Fitting a minibinder to a Centruroides replication protein A 14 kDa subunit-like protein

The chemical problem at this site was a mixed surface. The target, a replication protein A 14 kDa subunit-like protein from Centruroides, presented leucines, methionines and aromatic rings among charged and polar groups. Covering nonpolar atoms is generally favorable, but taking water away from a polar group is costly unless a new partner replaces it.

Target sequence: MDGYSNQTTKYRINGTLLPQYQGKNVCLLGYVIQRDPNGMSFKLKASDNQIVVIQMKEPIQDSLEGLVEVQGTVTPRNSVLCDHYIEFPTDMASNFDANLYNEAVQLMARYPNYYITF

Starting binder, 66 residues: EEEKILKALYYLFKFLAWIAISPRDENIQAEAVETLKKIKSAAIDISDEDLDEIAEEIEEFLESFQ

In silico complex, binder last:
């Protein structure tokens, strides 16, 4: 019964882009900087250093640290309601270049908007 | 400035390709593949020699990956 939106497309963004993607499915990468004691939310420092609140549908069961990717829906308050997340291994996280990643994300966002108006 | 653009797009390509061949999660893999297709499309639209080369590399990766 997969009659509803099997949304396979998620937009890879940074924190500054959140207001433009309200209601849409996004992929947000960043470092975990704090989690609430009840496990129902945590804060993610995105590639542009913006602090984004991640809201959980179920309490976090694991320790959650380091570089994390969150897939979810942007709320009207510009948080992300998490559908799925994954922690990256330490070796990948230690080699991650947030500045280059962020530049690429911003470029991707600009090109879809100016795609037909060069 | 275009040198930074090219470096950033190539970095993102390598990052997403690594995700795609590391089957940690089907949802993460699918998003990586879809984003690679978006990078290719954007690169083709700009029609710059260096960006066309990235688009070709992405296309070859996607074909080999299936």
């Amino acid at each position: 019964m997969d009659g509803y939106s099997n949304q396979t497309t998620k937009y890879r963004i940074n924190g500054t882009l959140l207001p433009q993607y309200q209601g849409k499915n996004v992929c947000l990468l960043g470092y975990v900087i704090q989690r609430d004691p009840n496990g129902m939310s945590f804060k993610l420092k995105a590639s542009d250093n913006q602090i984004v609140v991640i809201q959980m549908k179920e309490p976090i069961q694991d320790s959650l640290e380091g570089l994390v990717e969150v897939q979810g829906t942007v709320t009207p308050r510009n948080s992300v309601l998490c559908d799925h997340y994954i922690e990256f291994p330490t070796d990948m996280a230690s080699n991650f270049d947030a500045n280059l990643y962020n530049e690429a994300v911003q470029l991707m966002a600009r090109y879809p908007n100016y795609y037909i108006t060069f | 400035e275009e040198e930074k653009i090219l470096k950033a797009l190539y970095y993102l390509f390598k990052f997403l390709a690594w995700i795609a061949i590391s089957p940690r999660d089907e949802n993460i893999q699918a998003e990586a593949v879809e984003t690679l297709k978006k990078i290719k499309s954007a690169a083709i639209d700009i029609s710059d020699e260096d960006l066309d080369e990235i688009a070709e590399e992405i296309e070859e990766f996607l074909e080999s990956f299936q």

Every structure and every effect on binding described here was computed, not measured. At the start, the binder's first helix lay across target residues including F88, M92, L100 and Y101, while its second reached the target's R12, Q71 and M108. Each round applied mutations to the best binder so far, called the template, and was judged against it.

Round 1. W to Y at position 18 and A to I at position 42 gave a large predicted gain. On the first helix, the tryptophan had rested against the target's M92, whereas the tyrosine also met F88 and P89. On the second, the alanine had lacked a lasting partner, but the isoleucine reached the target's M108, Y111 and Y114. Both probably buried more nonpolar surface, though their shares could not be separated. Both entered the template.

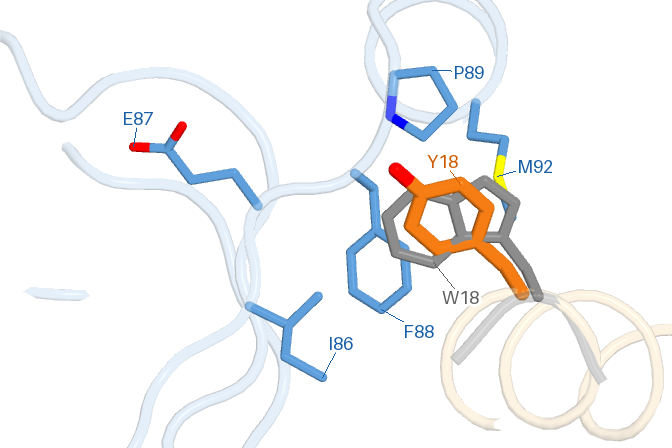
W to Y at position 18 near target F88, P89 and M92, with the old binder laid onto the new pose (old side chain gray, new one orange, target residues blue). Only one of the repeated predictions is pictured each time, with dashes for its possible hydrogen bonds; the text follows the consensus of the predictions, so the two can differ.

Round 2. D to G at position 25 and N to K at position 27 brought a large predicted loss. The loop aspartate had only grazed the target's H84, and the asparagine on the second helix had held no steady contact. The variant could not be placed reliably on the target, an outcome those sparse contacts did not explain.

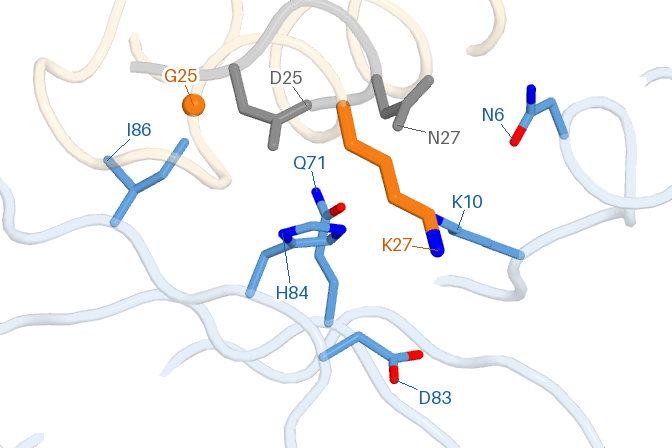
D to G at position 25 and N to K at position 27, laid onto the earlier pose near target K10, Q71 and H84.

Round 3. Y to E at position 11 produced a predicted gain. This first-helix glutamate kept the tyrosine's hydrogen bond to the target's D97 backbone and its packing with D97, L100 and Y101, giving up F96. The binder's K14 also gained a hydrogen bond to the target's N95 backbone. A carboxylate is a good acceptor for a backbone NH, which may explain the advantage. The mutation was kept.

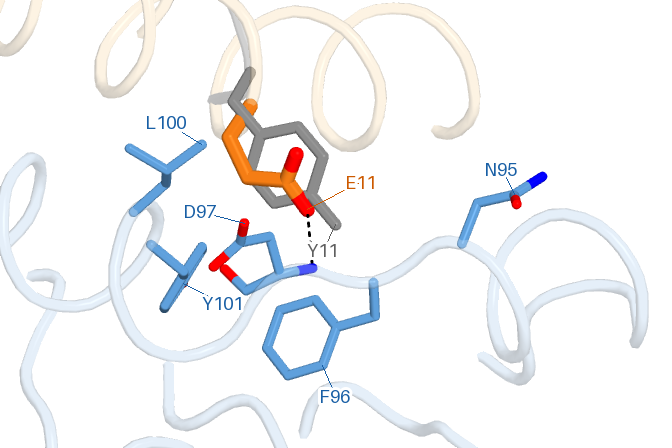
Y to E at position 11, with target N95, F96, D97, L100 and Y101.

Round 4. F to I at position 15 left predicted binding about the same. Both side chains reached from the first helix to the target's F88 and F96, but isoleucine exchanged L67 and M92 for L29 and Y101. This hydrophobic patch apparently accepted more than one shape. The template retained phenylalanine.

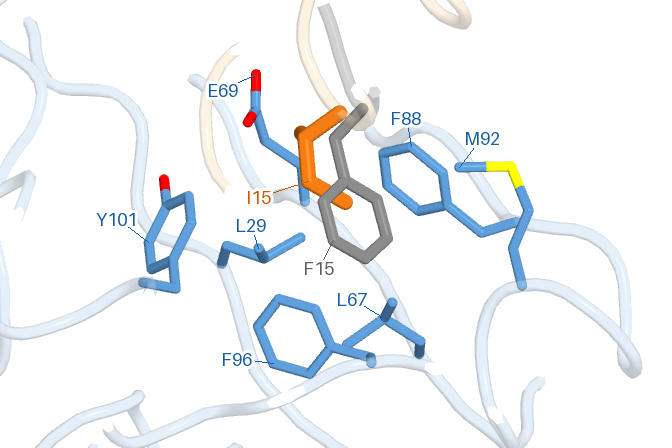
F to I at position 15, among target L29, L67, F88, M92, F96 and Y101.

Round 5. K to F at position 4, I to N at position 19 and D to E at position 25 caused a large predicted loss. The binder's K4 had formed a salt bridge with the target's E103, and its I19 had leaned on the target's F88, while the loop aspartate had no regular partner. No trustworthy complex emerged. Removing the charge pair or making a nonpolar contact polar could each have contributed.

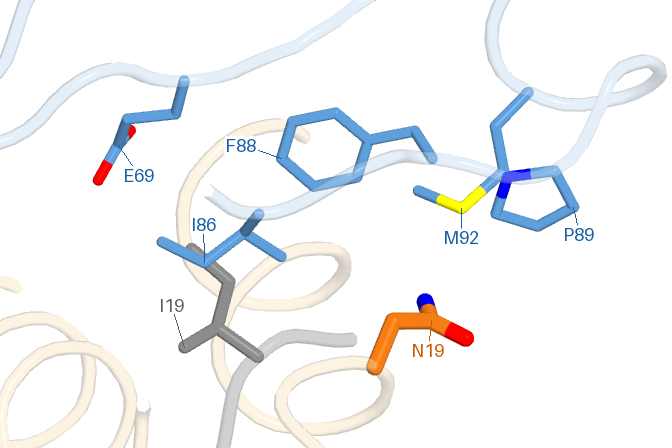
I to N at position 19, laid onto the earlier pose near target E69, I86 and F88.

Round 6. K to W at position 7 made no appreciable difference to the prediction. Like lysine, tryptophan at this first-helix position lay against the target's L100. The large ring found no further partner and was not adopted.

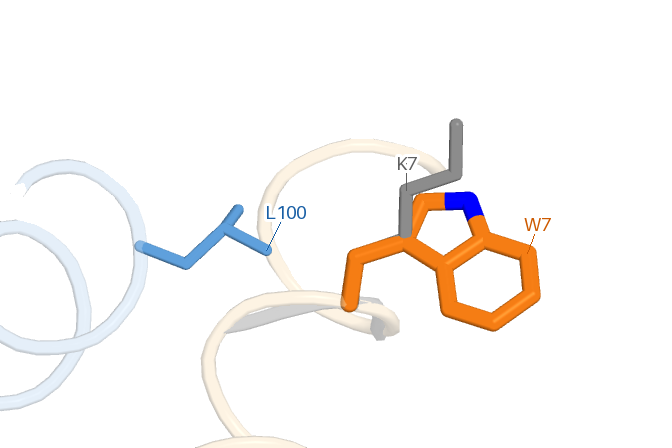
K to W at position 7, beside target L100.

Round 7. K to M at position 7 was predicted to be neutral. The contact was again with the target's L100, suggesting that lysine's hydrocarbon stem already supplied what that leucine could use. Lysine stayed.

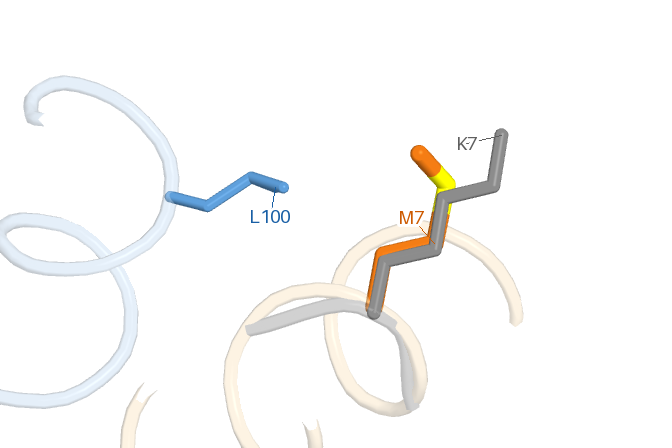
K to M at position 7, beside target L100.

Round 8. With F to V at position 15 and R to H at position 24, predicted binding held roughly level. Valine met the target's L29, F88, F96 and Y101, as isoleucine had. In the loop, histidine gave up the arginine's contact with the target's I86. Both mutations seemed tolerable, although opposing effects could have cancelled, and neither was kept.

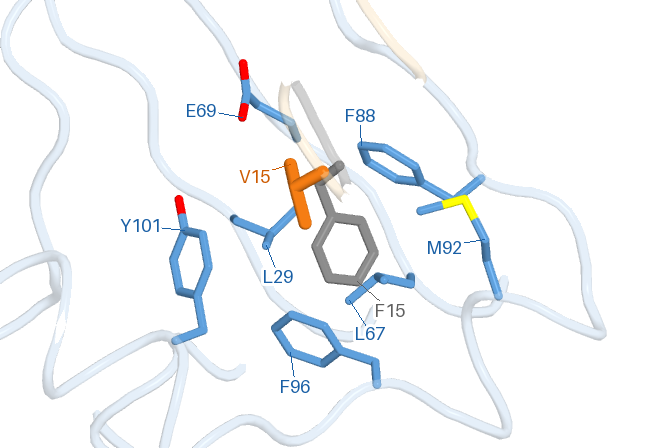
F to V at position 15, among target L29, F88, F96 and Y101.

Round 9. E to K at position 11 resulted in a predicted loss. Lysine retained only the target's L100, losing the packing with D97 and Y101 and the hydrogen bond to the D97 backbone. Unlike tyrosine and glutamate, its charged side chain cannot accept a hydrogen bond, a plausible reason for the decline.

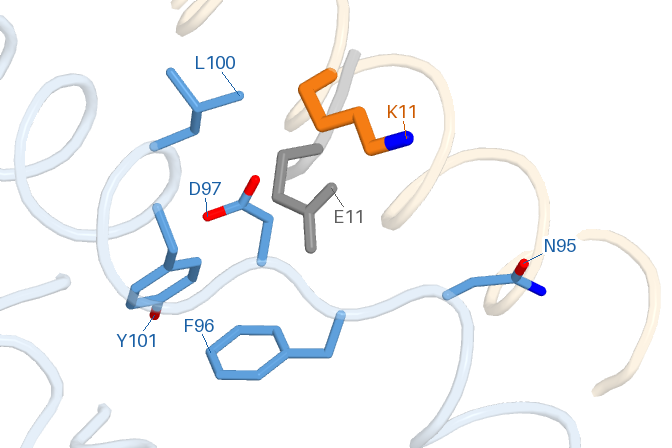
E to K at position 11, with target D97, L100 and Y101.

Round 10. A to V at position 8, L to T at position 12 and L to A at position 16 led to a large predicted loss. In the template, position 8 had sat against the target's E103 and A104, position 12 against its R12, Y101 and A104, and position 16 had just brushed R12. The variant had no dependable placement. Crowding at position 8, or the poorer helix propensity of valine and threonine, might have been responsible.

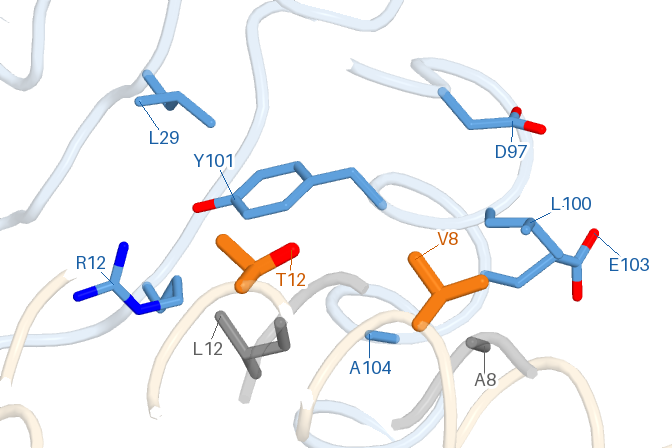
A to V at position 8 and L to T at position 12, laid onto the earlier pose near target R12, Y101, E103 and A104.

Round 11. L to A at position 12, T to D at position 35 and S to N at position 41 yielded a predicted gain. Alanine withdrew from the target's R12 and only skimmed Y101 and A104. On the second helix, aspartate kept the threonine's contact with the target's M108 and added a salt bridge to R12. Asparagine settled against the target's Y114, which serine had scarcely reached, and hydrogen-bonded to Y115. Giving the arginine a charged partner in place of a leucine made chemical sense, but no mutation was tested alone. All three were carried forward.

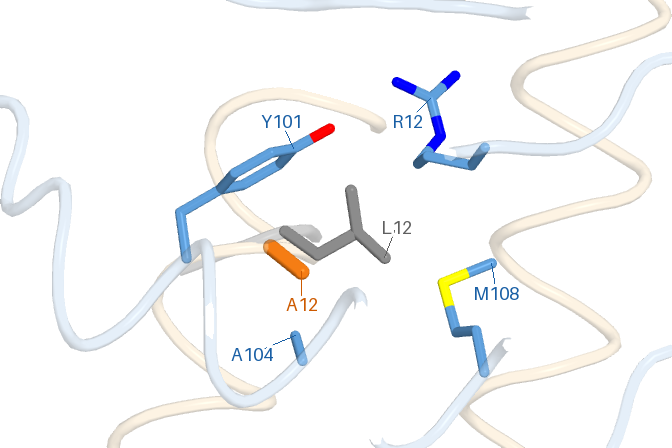
L to A at position 12, with target R12, Y101, A104 and M108.

Round 12. For L to Y at position 9, A to M at position 12 and K to L at position 37, the result was a predicted loss. Tyrosine firmed up faint contacts with the target's A104 and L107, and methionine spread over its R12, Y101, A104, V105 and M108. Position 37 lost the target's Y115, and the binder's L16, I19 and I28 each lost a contact. The added bulk may have disturbed the fit elsewhere.

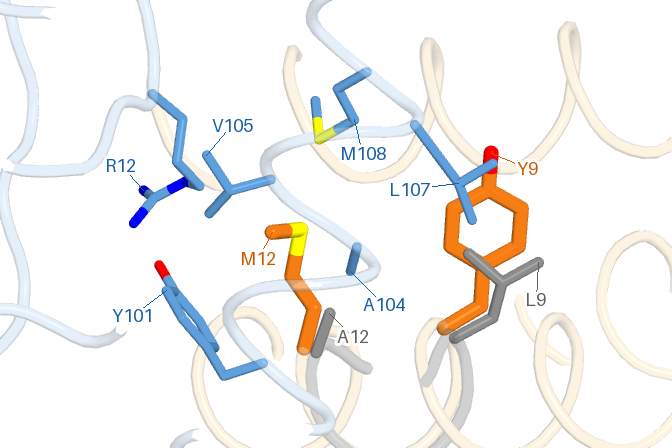
L to Y at position 9 and A to M at position 12, with target R12, Y101, A104, L107 and M108.

Round 13. K to R at position 4, E to I at position 34 and I to V at position 42 registered a predicted loss. Arginine preserved the salt bridge to the target's E103, and position 34 stayed at the fringe. Valine held only the target's Y111, where isoleucine had also covered L107, M108 and Y114. That shrinkage was the likeliest cause, though it was not isolated.

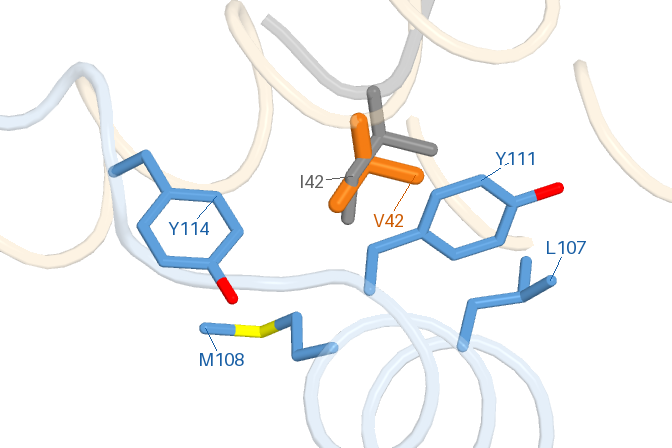
I to V at position 42, with target L107, M108, Y111 and Y114.

Round 14. K to R at position 4 and E to Q at position 31 left the prediction essentially unchanged. Arginine again paired with the target's E103 and added L100. Glutamine, on the second helix, still lay against the target's K10, now bonding to its backbone and touching C27. The binder's L16 lost the target's R12. The template stood.

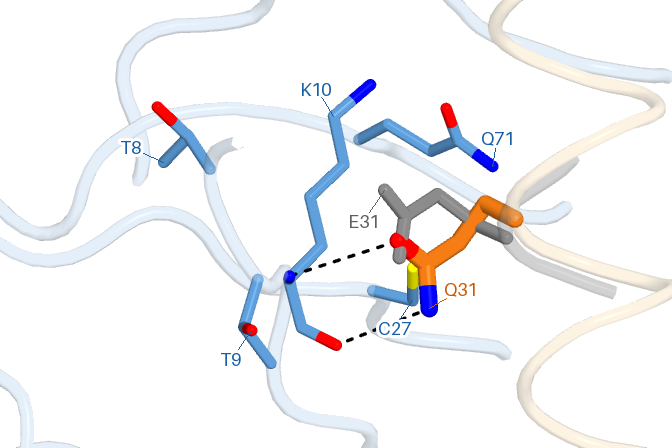
E to Q at position 31, with target T8, T9, K10, C27 and Q71.

Round 15. F to V at position 15 and L to Y at position 16 gave a predicted loss. Valine made the same exchange of partners as in round 8. Tyrosine kept the target's R12, added Y101 and M108, and hydrogen-bonded to Y101, but the binder's I42 lost the target's L107 and Y114. Since valine had been tolerated on an earlier template, the tyrosine or the combination may have shifted the second helix.

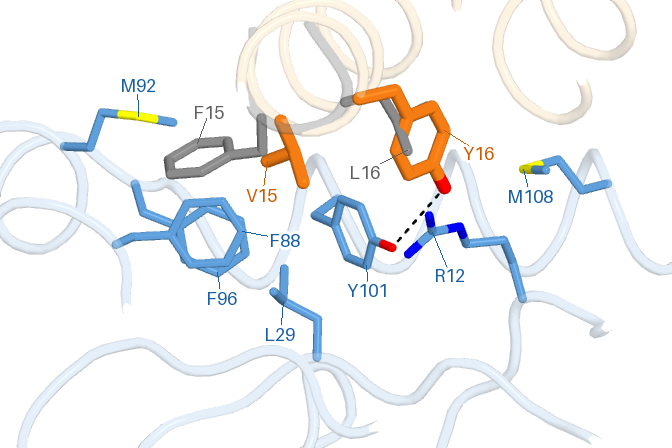
F to V at position 15 and L to Y at position 16, with target R12, F88, F96, Y101 and M108.

Round 16. E to Q at position 31, alone, brought neither a predicted gain nor a loss. The hydrogen bond to the target's K10 backbone and the contact with C27 reappeared, perhaps offset by contacts lost at the binder's L16 and I42. Together with round 14, this suggested that arginine at position 4 was also neutral. Glutamate remained.

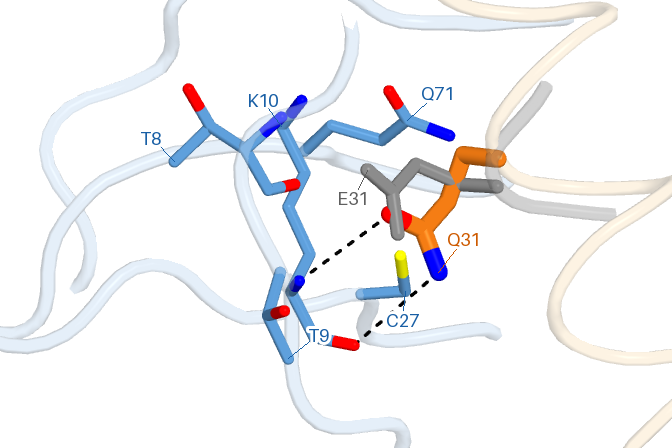
E to Q at position 31, near target K10 and C27.

Round 17. K to M at position 7, A to N at position 8 and S to Y at position 22 produced a large predicted loss. Methionine kept the target's L100, and position 22 had no steady partner before or after. Asparagine stayed against the target's E103 and A104 but lost L100. Methionine had been neutral earlier, so suspicion fell on a larger, polar group in alanine's close quarters, without excluding the tyrosine.

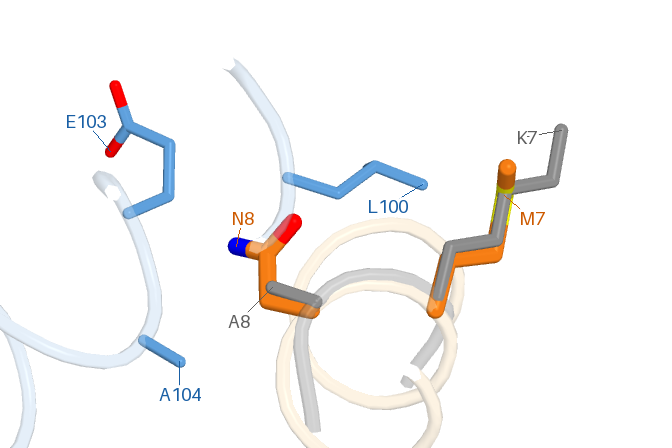
K to M at position 7 and A to N at position 8, with target L100, E103 and A104.

Round 18. I to K at position 42 caused a large predicted loss. Isoleucine had nestled among the target's L107, M108, Y111 and Y114, whereas lysine merely grazed Y114. This single mutation was the clearest evidence that the patch favored a nonpolar side chain, presumably because burying a charge there would be costly.

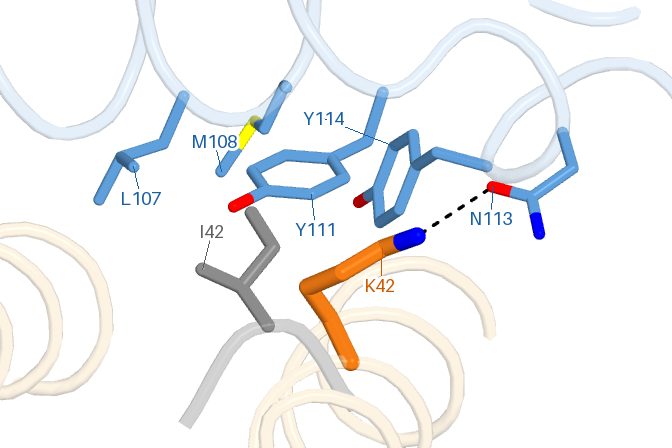
I to K at position 42, with target L107, M108, Y111 and Y114.

Round 19. P to Q at position 23 delivered a predicted gain. The loop proline had made no lasting contact, but glutamine hydrogen-bonded to the target's H84 and rested on I86. Its reach and polar tip apparently outweighed the contacts that the binder's I28 lost with the target's Q71 and I86. The mutation was kept.

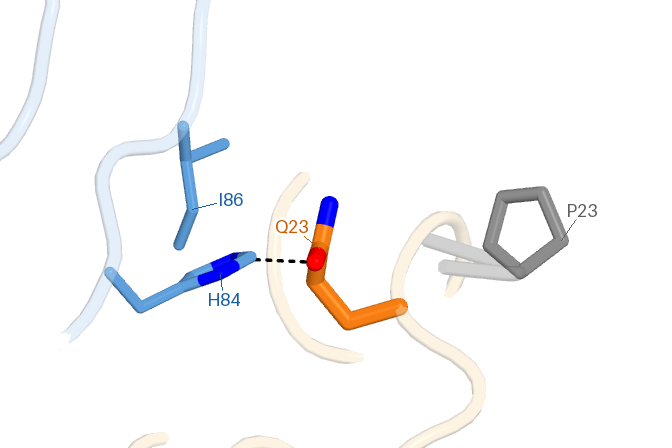
P to Q at position 23, with target H84 and I86.

The design from round 19 was the best overall, with a confidently modelled interface and a large predicted gain over the start. It carried E11, A12, Y18, Q23, D35, N41 and I42 as its new residues.

Final binder: EEEKILKALYEAFKFLAYIAISQRDENIQAEAVEDLKKIKNIAIDISDEDLDEIAEEIEEFLESFQ

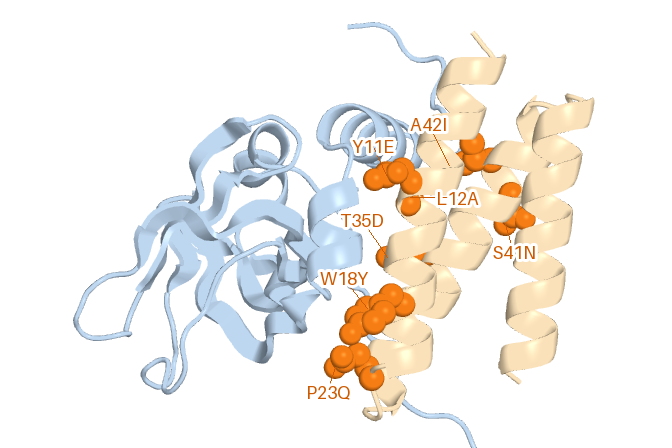
The whole final complex, with the target pale blue, the binder pale orange and side chains that differ from the start as orange spheres.

The predictions favored a binder that covered two hydrophobic patches. Binder F15, Y18 and I19 covered the one around the target's F88 and M92, with isoleucine also tolerated at position 15. Binder I42 covered the one around the target's L107, M108 and Y111. Alongside these, the predictions favored well-placed polar groups: glutamate at position 11 for the target's D97 backbone, glutamine at 23 for its H84, and aspartate at 35 for its R12, the last tested only together with alanine at 12 and asparagine at 41. Binder positions 7 and 31 tolerated the alternatives tried, and either lysine or arginine at 4 paired with the target's E103.

The predictions argued against lysine at binder positions 11 and 42. Less certainly, because the mutations came in groups, they disfavored shortening I42, making I19 polar, enlarging A8, adding bulk at positions 9, 12 and 16, and changing D25 or N27. Several variants gained contacts without any predicted gain in binding, so each new contact had to be weighed against what the rest of the interface gave up.